# Exploring a nanobody interface with an XRE family regulator

A lone tryptophan sits in a helix of the target, an XRE family transcriptional regulator from Alphaproteobacteria. The site around it includes a patch of leucines and a loop rich in aspartate and proline. All structures and outcomes here come from computation, and none has been measured in an assay.

Target sequence: MSGRGRLAWNLRLLRGARGLSQETLAVDAGVAAPYLSGIERGVRNPTVDVLDRLAGALGVEIDALLRAPDADDTPPMPLRAGRKPGRPRTPKAGYTG

Starting nanobody: EVQLVESGGGLVQPGRSLTLSCAASGFTVKKNDVGWYRQAPGKQRELVALIVRHTGLYADSVKGRFTISRDNAKNSIYLQMNSLRPEDTALYYCAKTKKNGSAGNTSNVDYWGQGTQVTVSS

Predicted structure:
Amino acid sequence: MSGRGRLAWNLRLLRGARGLSQETLAVDAGVAAPYLSGIERGVRNPTVDVLDRLAGALGVEIDALLRAPDADDTPPMPLRAGRKPGRPRTPKAGYTG
Amino acid sequence: EVQLVESGGGLVQPGRSLTLSCAASGFTVKKNDVGWYRQAPGKQRELVALIVRHTGLYADSVKGRFTISRDNAKNSIYLQMNSLRPEDTALYYCAKTKKNGSAGNTSNVDYWGQGTQVTVSS
Repeated sequence: MSGRGRLAWNLRLLRGARGLSQETLAVDAGVAAPYLSGIERGVRNPTVDVLDRLAGALGVEIDALLRAPDADDTPPMPLRAGRKPGRPRTPKAGYTG
Repeated sequence: EVQLVESGGGLVQPGRSLTLSCAASGFTVKKNDVGWYRQAPGKQRELVALIVRHTGLYADSVKGRFTISRDNAKNSIYLQMNSLRPEDTALYYCAKTKKNGSAGNTSNVDYWGQGTQVTVSS
């Protein structure tokens, strides 16, 4: 697994466990939300300073972002939206899903 | 049958340390998200610390003071609590949470222990 692959995998895992949206994590880490999305898709090569900010925003050490999965780990999948059957919109963007 | 049995709570003075233990049965702690929650009087139950694979995640109020760990051979998790403060006074619960769910949402907790009381007072 490449370094970008490990980063994408660990960010999805740790962000999901914290219940953070990509937008919220991006704000907390001081990066643009599309840039964070690209990191989680494995198509961006962030600097060490960006990794430091992401680790800080997640409350972890930087090595947690680059840790290889154990040999028997399954890669994290995006949360399945078991509540996606034509979601109604709300006046506030309070839907989380 | 899943069981989570906490121990190690007690009355301690501010600034002191305490270690909580949780023995799990009916599932393996290595393969699951497990952690500690607490409920102070008059407050809702809140996440304190969680192990996600090999990484500890912490509530902001305890970060740097508390350390979560696990022993896969004993199928147990631990919470080392240093520099205890009166606001850490609470009933502490060991919990197994759903994979792929936010641990901060207590509706994502599959199983709770009975809790162990920690009281930090002079």

Residues are numbered sequentially along each chain. In the starting complex, the binder's CDR2 loop supplies most of the contacts. Its Val52, Thr55 and Leu57 cover the nonpolar surface around target Leu13 and Leu14, while its Arg53 and His54 reach target Asp73 and Asp70, respectively.

## Thr55Asp

What does Thr55Asp do in CDR2?

The mutant ranks worse than the starting design, which remains the current lead. Thr55 rests against target Leu14, Val60 and Ala64, whereas the aspartate version cannot be placed reliably on the target. Burying a negative charge among these nonpolar residues is probably costly.

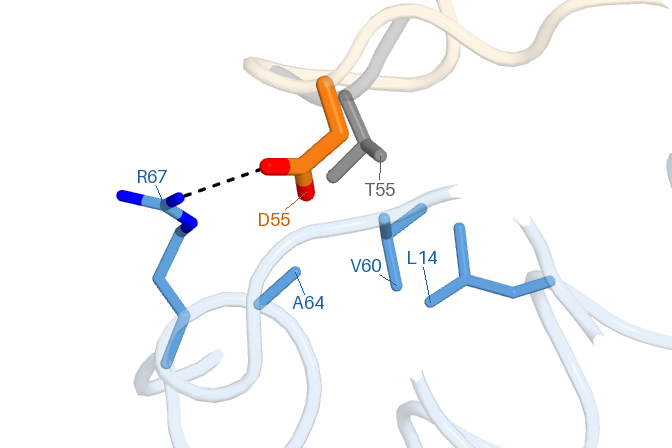
Thr55Asp beside target Leu14, Val60, Ala64 and Arg67, with the old side chain in gray, the new one in orange and target residues in blue. The close-ups each come from a single predicted structure, whose polar contacts are dashed; some don't hold up in repeat predictions, and the text doesn't count them.

## Leu57Trp

How does Leu57Trp fare, two positions along the same loop?

It is predicted to impair binding. Leu57 lies against target Leu14, and with tryptophan there is no dependable model of the complex. The broad, rigid ring may not fit where the leucine does.

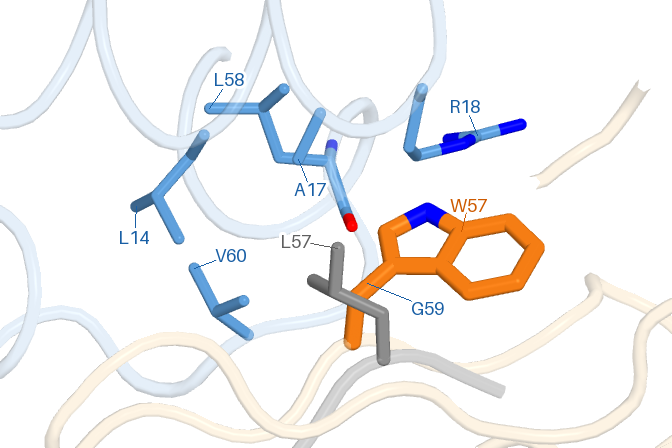
Leu57Trp among target residues including Leu14, Ala17, Arg18 and Val60.

## Asp33Trp/Gly101Ala

What happens when Asp33Trp/Gly101Ala changes CDR1 and CDR3 together?

This mutant ranks better and becomes the current lead. Asp33 has no consistent partner on the target, but Trp33 settles against target Leu13 and Ala17. Position 101 only grazes target Gly16 and Ala17, as either glycine or alanine. Elsewhere, binder Arg53 gains hydrogen bonds to target Asn10 and the backbone of Ala68. Extra nonpolar burial by the tryptophan is a plausible cause, though neither substitution is tested alone.

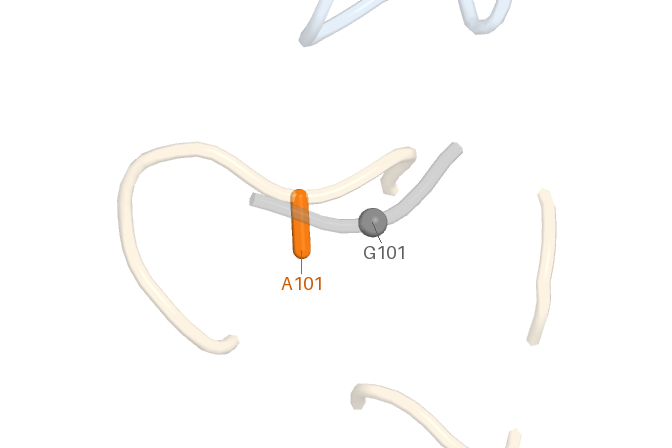
Gly101Ala, with no target residue near enough to be drawn.

## Gly56Ile

What comes of giving CDR2 another side chain with Gly56Ile?

The substitution is computed to be unfavorable. Gly56 brushes target Gly59 and Val60, while isoleucine brushes only Val60, and binder Arg53 loses its hydrogen bond to target Asn10. The loop may rely on glycine's backbone freedom, and the current lead keeps it.

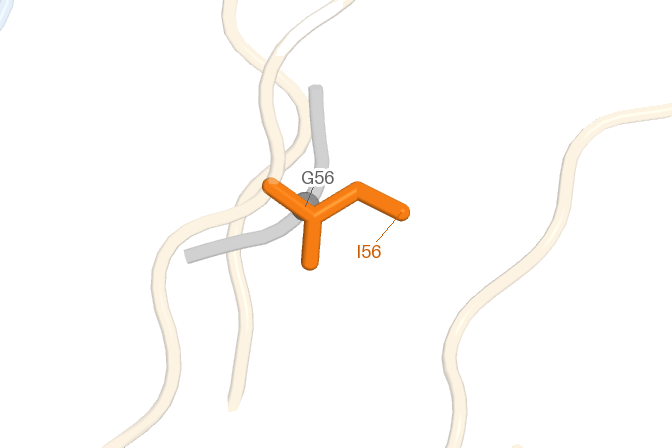
Gly56Ile, with the old binder overlaid on the new pose and no target residue within drawing range.

## His54Tyr

Does exchanging one CDR2 ring for another, His54Tyr, matter?

The ranking is essentially unchanged, so histidine stays. In the current lead, His54 leans on target Arg67. Tyrosine keeps that contact and also meets target Asp70, forming a hydrogen bond. Histidine makes a similar bond in the starting complex, so the two rings may be able to do the same job.

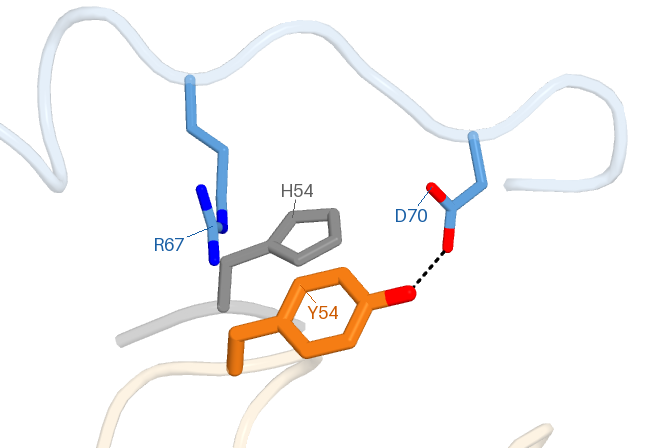
His54Tyr with target Arg67 and Asp70.

## Leu57Glu

How does the model respond to an acid in CDR2, Leu57Glu?

By the model, this mutant is far less likely to bind. Leu57 touches target Leu14 and Arg18 in the current lead, and the glutamate version finds no convincing placement. Although glutamate could in principle pair with arginine, nonpolar cover for target Leu14 seems to matter more.

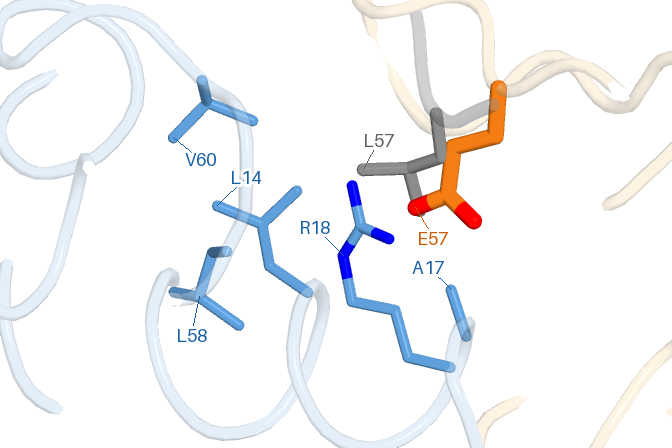
Leu57Glu near target Leu14, Ala17, Arg18, Leu58 and Val60.

## Val52Trp/Ser102Ile

What is the effect of Val52Trp/Ser102Ile, which adds hydrophobic bulk to CDR2 and CDR3?

The pair ranks far worse than the current lead. Val52 nestles against target Leu13 and Leu14, and Ser102 skims the target from Gly16 to Gly19, at the end of the helix. With both replaced, the binder's position becomes uncertain. Crowding at either site could be responsible.

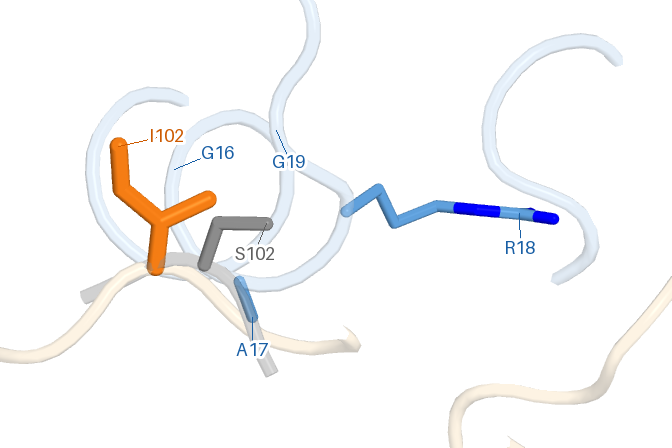
Ser102Ile beside target Gly16, Ala17, Arg18 and Gly19, with the mutant overlaid on the earlier design's pose.

## Arg53Tyr/Leu57Ile

Where does the CDR2 pair Arg53Tyr/Leu57Ile rank?

It ranks worse and is set aside. Arg53 lies along target Trp9, Leu13 and Asp73, forming a salt bridge with Asp73 and hydrogen bonds to Asn10 and the Ala68 backbone. Tyrosine contacts target Leu13, Arg67 and Asp73, with a hydrogen bond to Asp73 in place of that polar network. Ile57 retains target Arg18 but loses Leu14, and the binder shifts on the target. Either substitution could account for the decline.

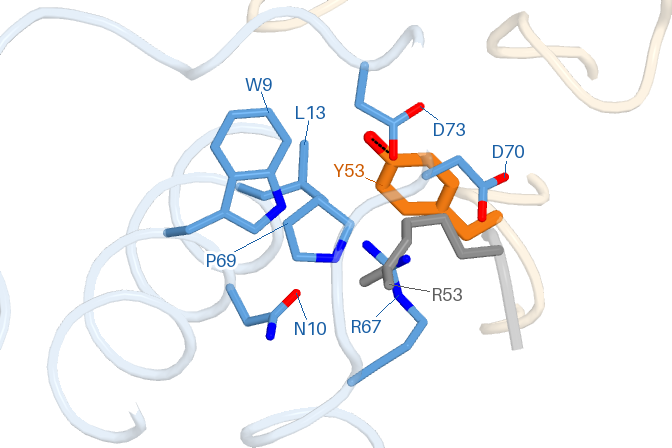
Arg53Tyr among target residues including Trp9, Asn10, Leu13, Arg67 and Asp73.

## Val52Leu

What difference does one extra carbon make in CDR2, with Val52Leu?

It is predicted to impair binding severely. Valine's contacts with target Leu13 and Leu14 give way to a complex with no trustworthy arrangement. Since leucine is also hydrophobic, the likely problem is size or shape, which suggests a tight space against the target helix.

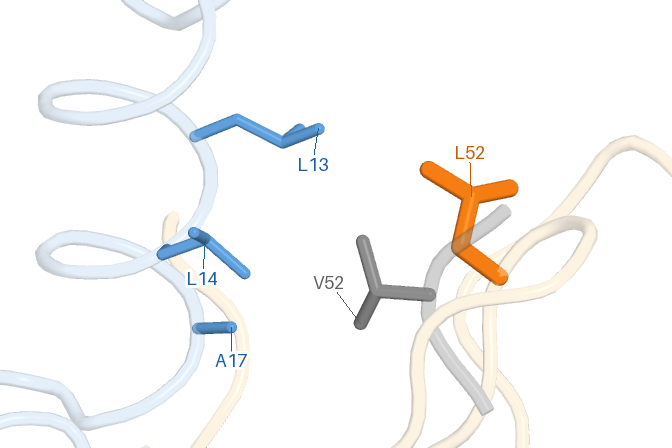
Val52Leu with target Leu13, Leu14 and Ala17.

## Tyr58Thr/Ala103Leu

What if Tyr58Thr/Ala103Leu shrinks a CDR2 side chain and enlarges one in CDR3?

The combination is computed to be about neutral and is not carried forward. Binder position 58 keeps its backbone hydrogen bond to target Arg18, and position 103 keeps its backbone-to-backbone bond with target Ala17. Leu103 adds packing against that alanine, but binder Thr55 and Lys63 lose their packing with target Leu14 and Gly59, respectively. The gain and the losses may cancel.

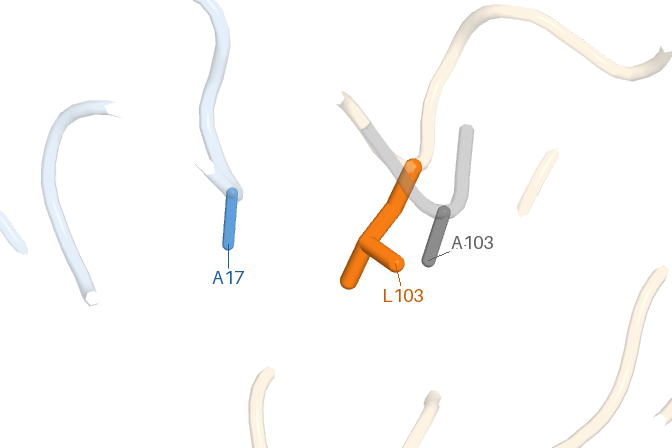
Ala103Leu next to target Ala17.

## Leu57Phe

How does a phenyl ring behave in CDR2, with Leu57Phe?

The mutant is less likely to bind, by the model. Leucine's contacts with target Leu14 and Arg18 are replaced by no reliably modelled interface. Because tryptophan and glutamate also rank below leucine, this spot appears to select for aliphatic shape as well as nonpolar character.

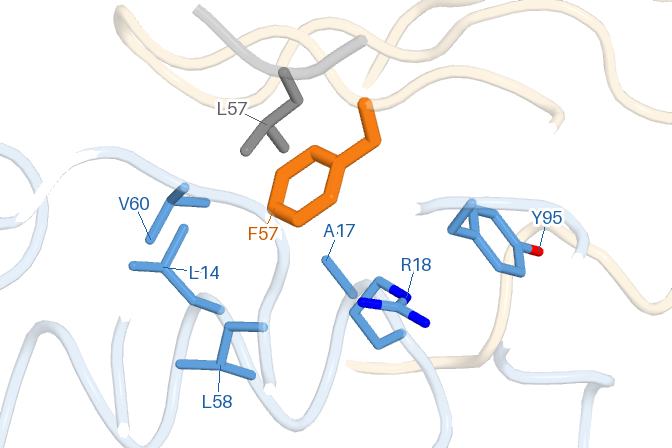
Leu57Phe among target residues including Leu14, Ala17, Arg18 and Leu58.

## Ala103Phe

What follows from Ala103Phe in CDR3?

The change is computed to be unfavorable. Phenylalanine presses against target Ala17, but the backbone hydrogen bond that Ala103 makes with that residue disappears. The roughly neutral mutant containing Leu103 preserves the bond, which suggests that it is worth more than the added packing.

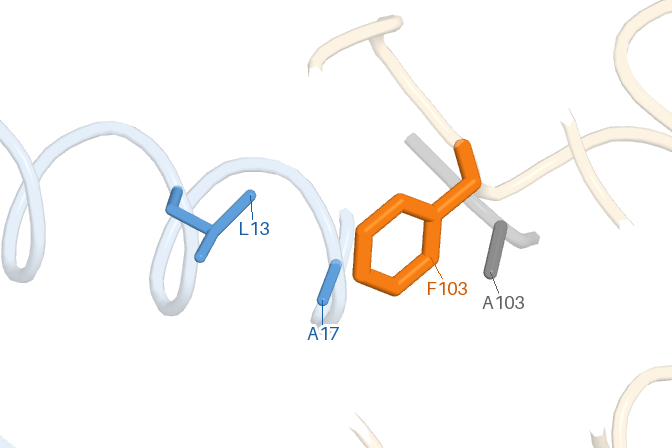
Ala103Phe with target Leu13 and Ala17, the old binder superimposed on the new pose.

## Val52Tyr

How does Val52Tyr, in CDR2, compare with the current lead?

It ranks far worse. Whereas valine sits against target Leu13 and Leu14, the tyrosine mutant has no well-defined position on the target. Every larger residue tried here, alone or in a pair, comes with a steep drop, consistent with too little room.

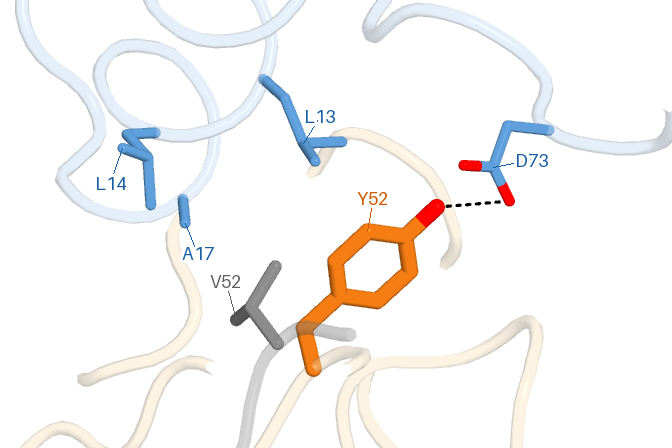
Val52Tyr near target Leu13, Leu14, Ala17 and Asp73.

## Ser102Leu

What does the single CDR3 substitution Ser102Leu bring?

Binding is predicted to suffer. Serine makes only glancing contact with target Gly16 through Gly19, yet the leucine mutant cannot be positioned with confidence. Such light contacts do not explain the loss well, though a small polar residue may suit the end of the helix.

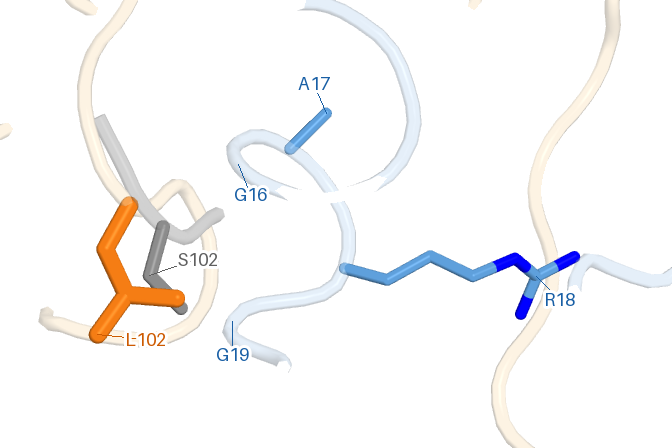
Ser102Leu alongside target Gly16, Ala17, Arg18 and Gly19.

## Asn100Leu/Ala101Leu

How do neighboring leucines in CDR3, Asn100Leu/Ala101Leu, turn out?

They are computed to be strongly unfavorable. Asn100 lightly touches target Leu13 and Thr74 through Pro76, and Ala101 grazes target Gly16 and Ala17. The double mutant yields no credible complex. The loop may lack room for the leucines or need the asparagine's polarity, but the two effects cannot be separated.

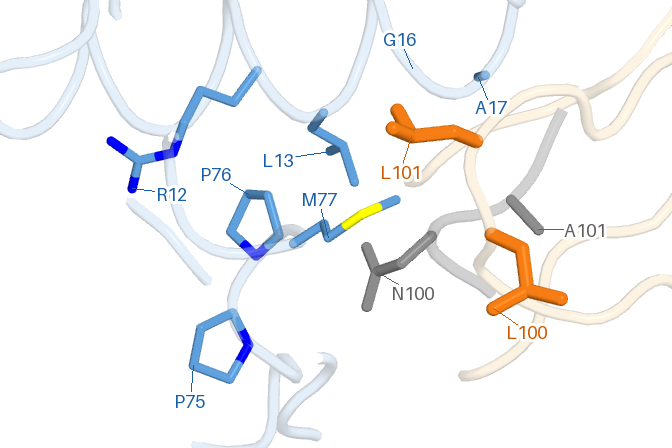
Asn100Leu/Ala101Leu overlaid on the earlier design's pose, near target residues including Leu13, Gly16, Ala17 and Pro76.

## Arg53Gln

What happens when Arg53Gln puts a neutral amide in CDR2?

It is predicted to improve binding greatly, and the mutant becomes the current lead. Arginine's salt bridge with target Asp73 is gone, as are its hydrogen bonds to Asn10 and the Ala68 backbone. Glutamine still lies against target Leu13 and Asp73, and it now forms hydrogen bonds to Trp9 and the Thr74 backbone.

Elsewhere, binder Lys30 gains a salt bridge with target Asp70, and binder Lys99 gains packing and a hydrogen bond with target Thr74. The shorter side chain may let the target's acidic loop settle against more of the nanobody. Removing the charge is probably not the whole explanation, since the mutant with Tyr53 ranks worse, although it carries a second substitution.

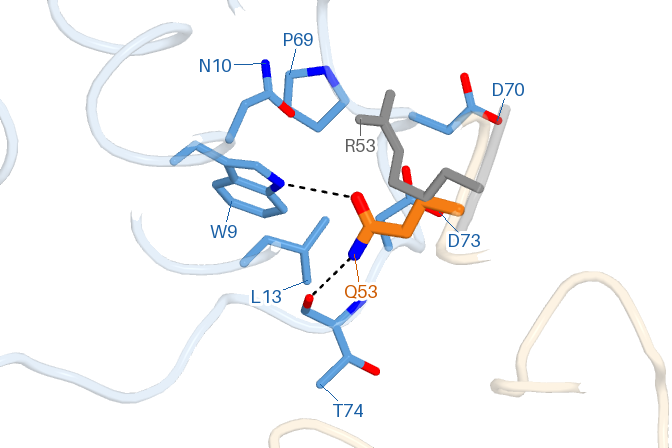
Arg53Gln among target residues including Trp9, Leu13, Asp73 and Thr74.

## Lys30Arg/Gly104Asn

What does Lys30Arg/Gly104Asn change, in CDR1 and CDR3?

Predicted binding stays about level, so the current lead stands. Lys30 forms salt bridges with target Asp70 and Asp72, and arginine extends them to Asp73. Gly104 just reaches target Ala17, while asparagine makes a hydrogen bond to the backbone of target Arg18. The new polar contacts may only repay the cost of displacing water.

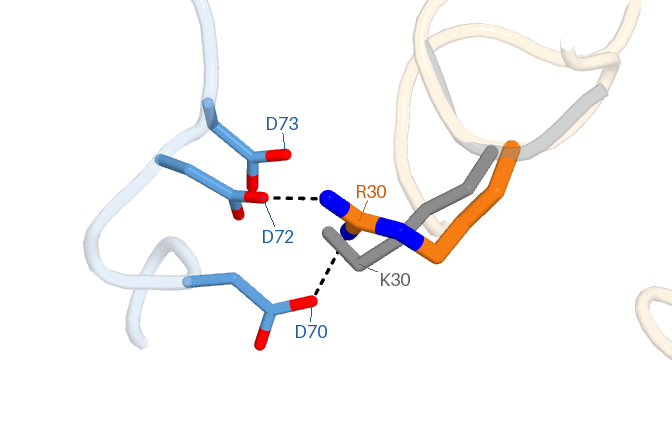
Lys30Arg with target Asp70, Asp72 and Asp73.

## Asp33Trp/Arg53Gln/Gly101Ala

Which design ranks best overall?

The nanobody carrying Asp33Trp/Arg53Gln/Gly101Ala does. It ranks far better than the start, and its interface is predicted with confidence.

Final sequence: EVQLVESGGGLVQPGRSLTLSCAASGFTVKKNWVGWYRQAPGKQRELVALIVQHTGLYADSVKGRFTISRDNAKNSIYLQMNSLRPEDTALYYCAKTKKNASAGNTSNVDYWGQGTQVTVSS

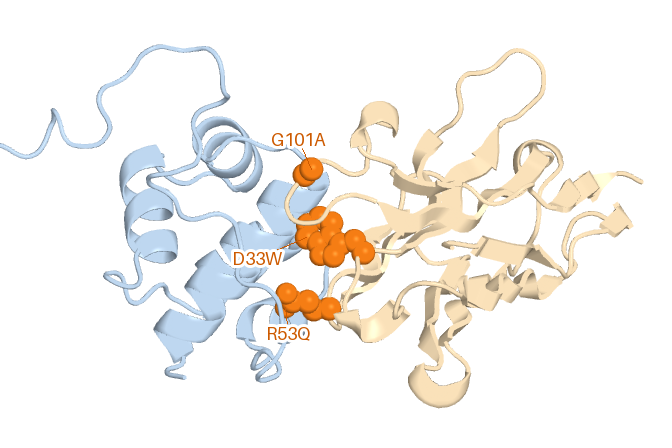
The whole final complex, with the target in pale blue, the binder in pale orange and the side chains of Asp33Trp/Arg53Gln/Gly101Ala as orange spheres.

What does this target want from a binder?

The predictions favor closely fitted nonpolar cover over target Leu13, Leu14 and Ala17. On the binder, that means a compact valine at 52, threonine at 55 and leucine at 57. Tryptophan at 33 extends this cover, though its benefit is seen only together with Ala101.

Around that core, they favor polar partners: glutamine at 53 for target Trp9 and Thr74, a positive residue at 30 for the aspartates, and histidine or tyrosine at 54 for target Arg67 and Asp70. Binder Lys99 and Asn100 engage the target loop from Thr74 to Met77, while backbone hydrogen bonds from binder positions 58 and 103 hold the end of the helix.

They disfavor acids at binder positions 55 and 57, larger residues at 52, aromatic rings at 57 and 103, and bulky hydrophobic side chains at 56 or across 100 to 102.